# Fitting a nanobody to a RelE/ParE family toxin

The surface this nanobody covers is mostly helical, with a little strand at one edge, and it mixes hydrophobic side chains with polar and acidic ones. It belongs to a type II toxin-antitoxin system RelE/ParE family toxin from a Verrucomicrobiota bacterium.

Target sequence: MGLEIRLTKRAEEDLNEIFNYVAQDNPDAAERFAQRLLKRTEILRTFPNAGRTFRKRERIRRLVEGPILILYTVHLQARQVEIRRFWHGARGTPKGDDI

Starting nanobody: QVQLAETGGGLVQPGGARTLSCAASESILKFVRVGWYRQAPGKPRELVAEIYLAGVIRYGDSLKGRFTISRDNAANTVNLQMNNLAPEDTALYYCNARQILALRFVDYWGQGTQVTVSS

In silico complex, binder last:
Amino acid sequence: MGLEIRLTKRAEEDLNEIFNYVAQDNPDAAERFAQRLLKRTEILRTFPNAGRTFRKRERIRRLVEGPILILYTVHLQARQVEIRRFWHGARGTPKGDDI
Amino acid sequence: QVQLAETGGGLVQPGGARTLSCAASESILKFVRVGWYRQAPGKPRELVAEIYLAGVIRYGDSLKGRFTISRDNAANTVNLQMNNLAPEDTALYYCNARQILALRFVDYWGQGTQVTVSS
């Protein structure tokens, strides 16, 4: 059994925004991409350290799926992975108040 | 807990028009798409029209521009205007809403509203 994955409210909004952005061109592509992104995120239940350290002080890690950065923190005592953002790389490097 | 309620069905003469309305128990802005599907007896369910949160609209292939989907955010409804109805449009019309929830797609369906076009 793995860790619980919890999305922040901002991460949920990010998923919807990304979905809508892709769907503007091709709704079928948006659904396939969302499926891939969600499946990639699920691996963190078992492999919470699969992402690389992104911000050491804040203990933020990043996992990549295509153009999307999955920004998350691991809370082992709570047995939880918290997904803080889904960030499109074309927006540049996320900054502290972006996470 | 999401509930969808379809209204506007009934008997209509060929060439007639109808507006179907789908009311959601939660804000329709929570769904990545909302749409209308139909199923005639003995036939598979087919897409009639869907509208994505960003506003992209798709219609089923067989409708030839006779149907228009619109979203009313203030009324929290998704409406289907059907024009020039023919007997082949007779079907049970369902509202569907899709949400990304807890890392999966979740679909919600209404109970359907019957549209019957007399022959």

Every structure and binding effect described here comes from computation, not from experiment. Residues are numbered sequentially along each chain, without an antibody numbering scheme. Edits always refer to the binder, and each variant is built on and compared with the running best, initially the starting nanobody.

## Y52I/R58F

Problem: What happens when Y52I/R58F puts two hydrophobic residues into CDR2?

Solution: The calculation strongly disfavors it. Binder Y52 rests against target F19 and P27, while R58 forms a salt bridge with target D28. The variant has no reliable modelled placement, and either the lost ring or the lost charge could be responsible.

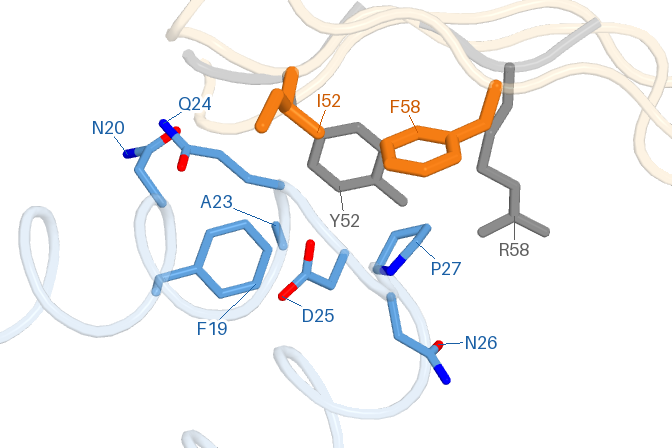
Y52I/R58F near target F19, A23 and P27, with old side chains gray, new ones orange and target residues blue. Only one of the repeated predictions is pictured each time, with dashes for its possible hydrogen bonds; the description keeps to bonds found in a majority of the models.

## I100T/F105L

Problem: How does CDR3 respond to the smaller side chains of I100T/F105L?

Solution: Predicted affinity is far lower, and the model cannot settle on a complex. Binder I100 lies against target F19 and L38, and F105 against F19, E31 and A34. Shrinking both probably leaves this largely hydrophobic patch poorly covered.

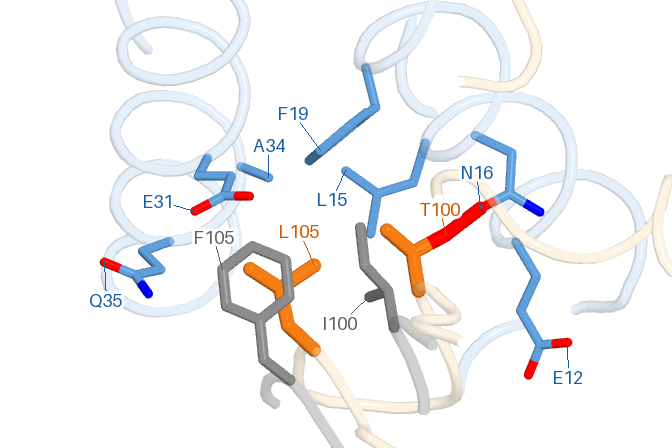
I100T/F105L near target L15, F19, E31 and A34.

## A54Y

Problem: What does A54Y, a large ring in place of a methyl group, do in CDR2?

Solution: It comes out ahead in the prediction. Alanine reaches only target Q24, whereas tyrosine also lies against N20 and Y21. Covering more of the helix is the likely benefit, and A54Y joins the running best.

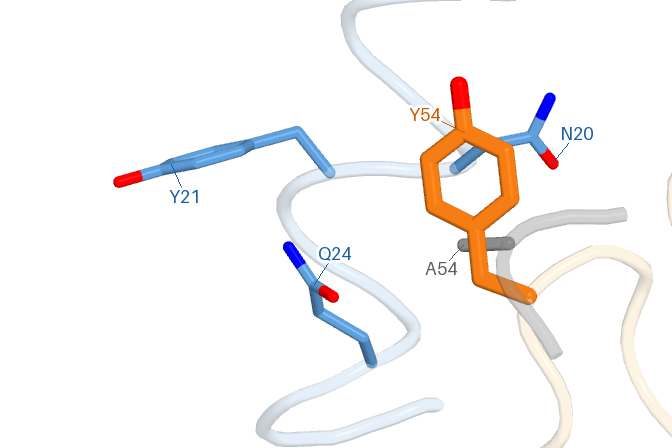
A54Y with target N20, Y21 and Q24.

## V32G/Y52E

Problem: What follows when V32G/Y52E removes a CDR1 side chain and adds a CDR2 acid?

Solution: The variant is predicted to bind much more weakly, with no dependable pose. Binder V32 and Y52 both touch target F19. Glycine offers that ring little, and glutamate is costly to bury beside it, though the two effects cannot be separated.

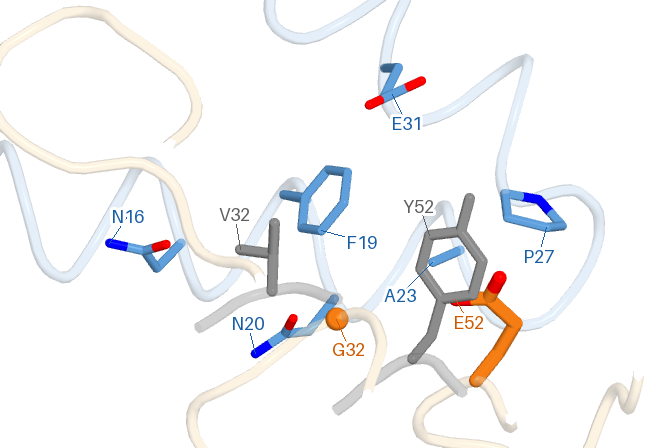
V32G/Y52E near target F19, A23 and P27.

## L53G/Y54S

Problem: How does trimming neighboring CDR2 residues with L53G/Y54S play out?

Solution: The pair is expected to hurt, and the A54Y design stays. Binder L53 leans on target N20, which glycine only grazes. S54 makes a backbone hydrogen bond to N20 and keeps Q24, but loses Y21. Binder I100 also moves from target L15 and F19 to L38, suggesting a shift across the interface.

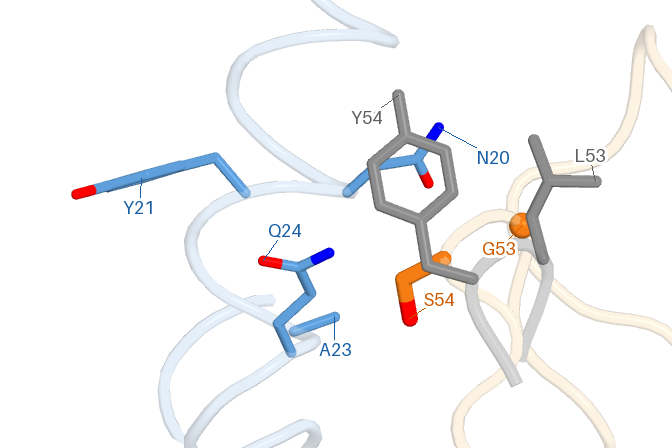
L53G/Y54S with target N20, Y21 and Q24.

## V32N/V56P

Problem: What comes of V32N/V56P, with an amide in CDR1 and a proline in CDR2?

Solution: Predicted affinity is higher, and both edits are carried forward. Binder N32 keeps target F19 and adds hydrogen bonds to N16 and N20, while P56 meets Q24 and P27 as valine did. Binder Y54 trades target Y21 for a hydrogen bond to E17, and I100 gains a backbone hydrogen bond to N16. The polar contacts plausibly help, but neither edit is tested alone.

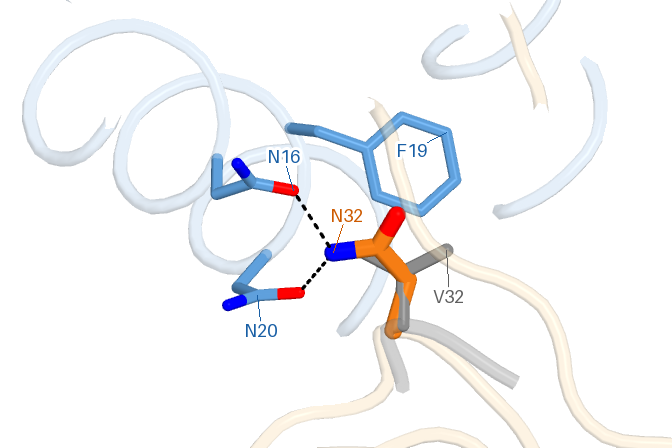
V32N with target N16, F19 and N20.

## F105V

Problem: What is the effect of F105V alone in CDR3?

Solution: It falls far behind in the prediction and yields no trustworthy complex. The binder's phenylalanine spans target F19, A34 and Q35, and valine is probably too short to do so. This single edit shows how much the model depends on F105.

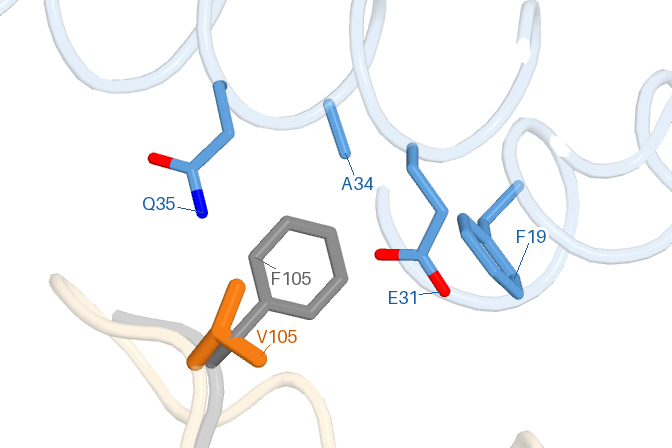
F105V near target F19, A34 and Q35.

## L103R

Problem: How does L103R, a positive charge in CDR3, compare with leucine?

Solution: Predicted affinity is about the same, so L103 stays. Arginine keeps leucine's contacts with target I5, L7 and L38, loses T41 and forms a salt bridge with E42. It also approaches target R45, whose like charge may cancel the benefit.

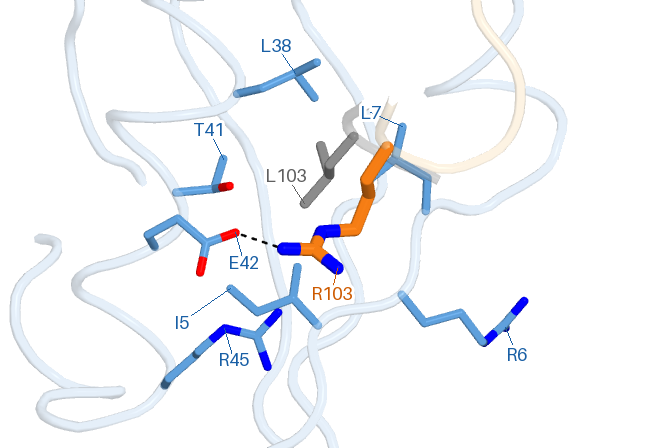
L103R with target I5, L7, L38, E42 and R45.

## A102G

Problem: What does removing a CDR3 methyl group with A102G do?

Solution: The prediction hardly moves, and alanine is retained. Both residues make a hydrogen bond to target E12 through the backbone, which needs no side chain.

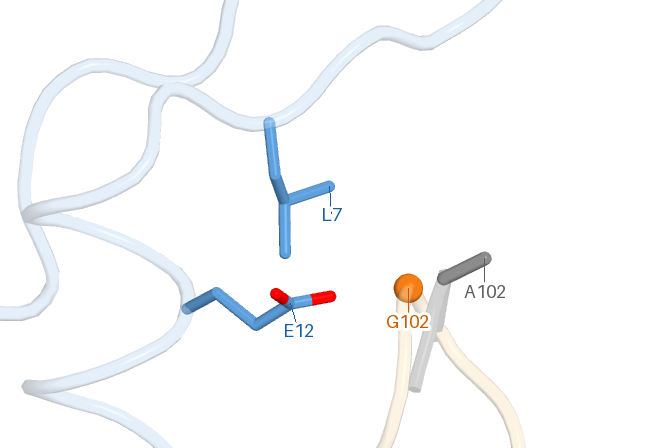
A102G with target L7 and E12.

## Y54F/F105Y

Problem: Y54F/F105Y takes a hydroxyl from one ring and adds one to another, so how does it fare?

Solution: It is heavily disfavored by the calculation. Binder F54 keeps target N20 but loses E17. Binder Y105 hydrogen-bonds to target E31 and leaves F19 and A34. Those new bonds may be a poor exchange for hydrophobic contact, although either edit could contribute.

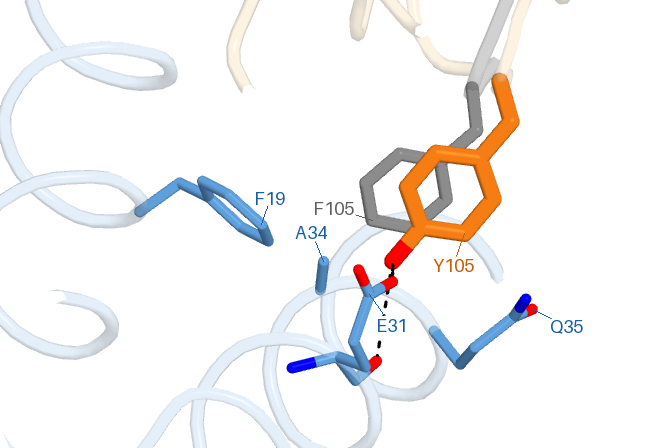
F105Y with target F19, E31, A34 and Q35.

## R33N/Y52N

Problem: What happens with asparagines in both CDR1 and CDR2, as in R33N/Y52N?

Solution: Much weaker binding is predicted, and the placement is uncertain. Binder R33 gives up its salt bridge with target E31, and Y52 the ring that covers F19, A23 and P27. Every Y52 replacement so far has come with a second edit, so its importance remains an inference.

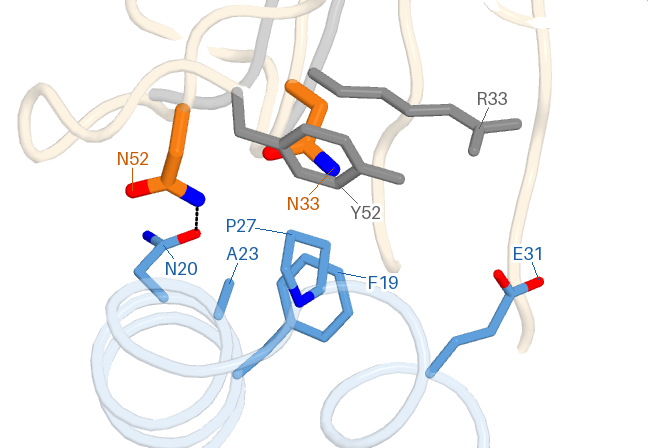
R33N/Y52N near target F19, A23, P27 and E31.

## Y54S

Problem: What does Y54S do in CDR2 when made by itself?

Solution: Predicted affinity drops sharply. Serine touches target Q24 in place of E17 and N20. Binder Y52 also loses target A23, and I100 its backbone hydrogen bond to N16, so the tyrosine may help seat the other contacts.

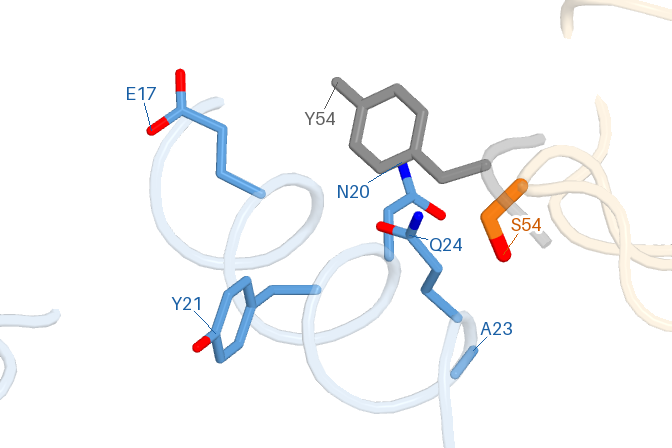
Y54S with target E17, N20 and Q24.

## L103M/F105K

Problem: How does CDR3 take the flexible side chains of L103M/F105K?

Solution: The variant comes out far behind in the prediction, without a credible pose. Methionine could plausibly replace binder L103 against target I5, L7, L38 and T41, while lysine puts a charge where a ring met F19 and A34. F105V makes position 105 the stronger suspect.

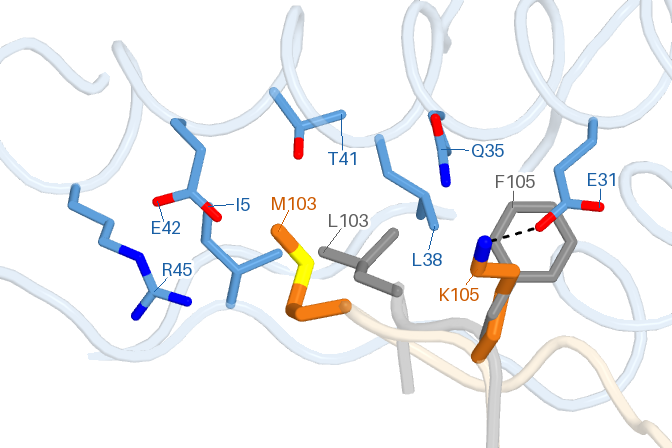
L103M/F105K near target I5, E31, Q35, L38 and T41.

## R58K

Problem: What results from R58K, which exchanges one positive residue for another in CDR2?

Solution: Lysine is predicted to bind more weakly, so arginine stays. The salt bridge with target D28 survives, but contact with P27 goes, and binder Y54 loses target E17. Arginine's broad, flat end seems to supply useful surface as well as charge.

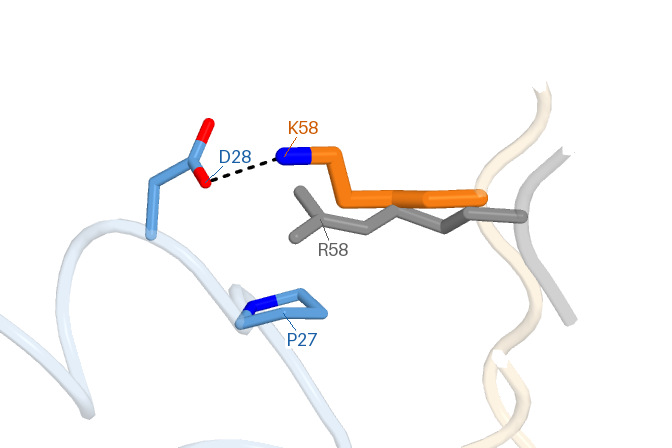
R58K with target P27 and D28.

## Y54E

Problem: What does an acid do in CDR2 with Y54E?

Solution: It is expected to hurt considerably. Glutamate touches target N20 and Q24 but loses tyrosine's hydrogen bond to E17. Like serine, it lacks a broad ring, and repulsion from E17 may add to the cost.

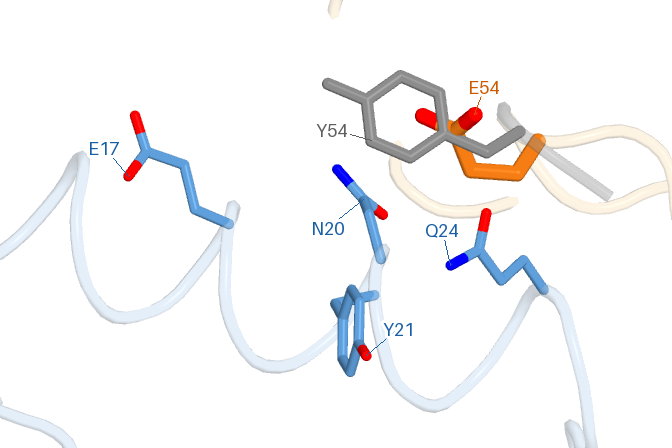
Y54E with target E17, N20 and Q24.

## Q99R/A102R

Problem: How do the two CDR3 arginines of Q99R/A102R affect the design?

Solution: The calculation favors them, and both enter the running best. The contacts do not explain why: binder position 99 still just brushes target N16, and 102 keeps its backbone hydrogen bond to E12. General attraction to nearby acids is one possibility. Binder Y54 loses target E17, so that bond appears dispensable.

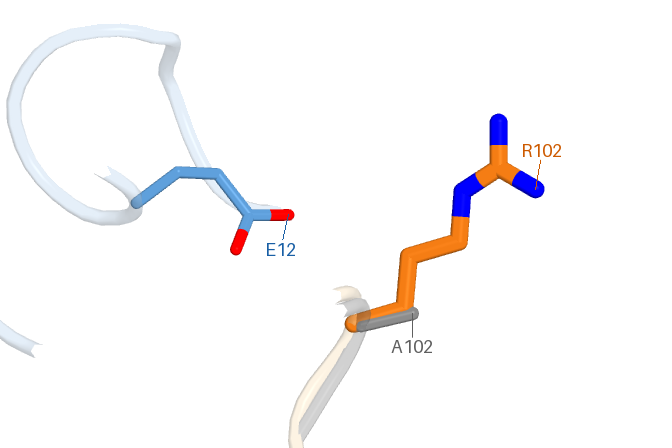
A102R with target E12.

## L101Y/F105A

Problem: What if L101Y/F105A adds a ring at one CDR3 position and removes one at another?

Solution: Predicted affinity is much lower, and no convincing complex emerges. Binder L101 scarcely reaches target E12, whereas F105 contacts F19, E31, A34 and Q35. Losing F105 probably dominates, leaving little to learn about L101Y.

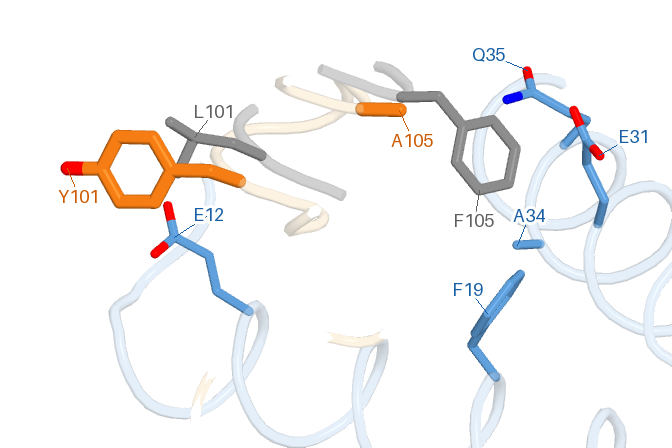
L101Y/F105A near target E12, F19, E31, A34 and Q35.

## N32Y/R102A

Problem: What comes of N32Y/R102A, which enlarges a CDR1 residue and restores a CDR3 alanine?

Solution: The prediction puts it far behind. Binder Y32 keeps target F19 but hydrogen-bonds to E31 instead of N16 and N20, and A102 has no stable contact. Binder R33 gains a salt bridge with target E31, yet Y52 loses F19 and A23, and P56 loses Q24. The larger ring may displace CDR2, though its effect is not isolated.

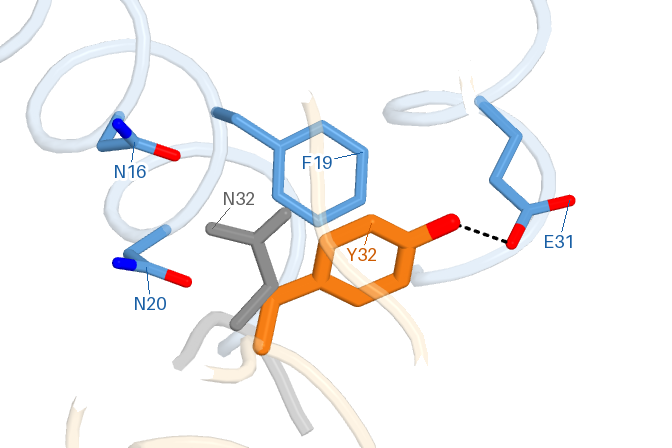
N32Y with target N16, F19, N20 and E31.

## P56L

Problem: How does P56L, replacing the rigid CDR2 proline, turn out?

Solution: The calculation finds little difference, and proline stays. Leucine keeps target P27 and lets go of Q24, which binder Y54 picks up. Proline's rigidity therefore seems unnecessary here.

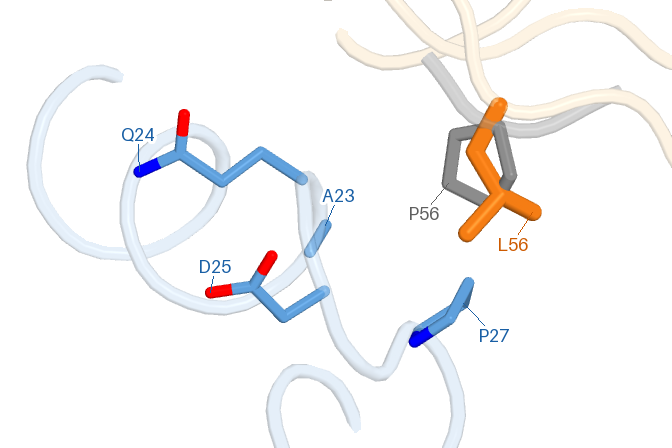
P56L with target Q24 and P27.

## What this target wants

The best design overall carries V32N/A54Y/V56P/Q99R/A102R. It is predicted to bind much more tightly than the start, with a confidently modelled interface.

Final nanobody: QVQLAETGGGLVQPGGARTLSCAASESILKFNRVGWYRQAPGKPRELVAEIYLYGPIRYGDSLKGRFTISRDNAANTVNLQMNNLAPEDTALYYCNARRILRLRFVDYWGQGTQVTVSS

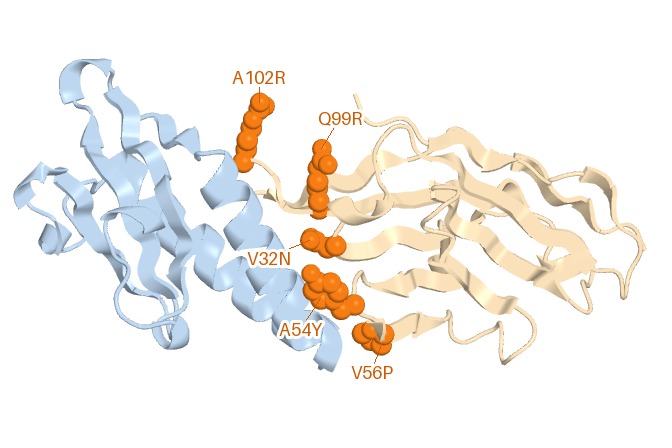
The final complex, with the target pale blue, the binder pale orange and side chains that differ from the start as orange spheres.

The predictions favor hydrophobic cover around target F19, supplied by binder F105, Y52 and I100. The evidence is firmest for phenylalanine at 105, since the other two change only in pairs. Binder L103 extends the cover to target I5, L7 and L38, where arginine brings no predicted gain.

Along the helix bearing target N16 and N20, the calculation prefers tyrosine at binder 54 and, as part of a paired edit, a hydrogen-bonding asparagine at 32. Binder 56 accepts proline or leucine against target P27.

Near the target's acids, the favored design uses arginine. Binder R58 pairs with D28 and outperforms lysine in the prediction, while the unedited R98 pairs with E31. Arginines at binder 99 and 102 are favored together, with 102 holding target E12 through its backbone.

The predictions advise against shrinking F105, putting serine or glutamate at binder 54, and giving up hydrophobic contact with target F19 for new hydrogen bonds.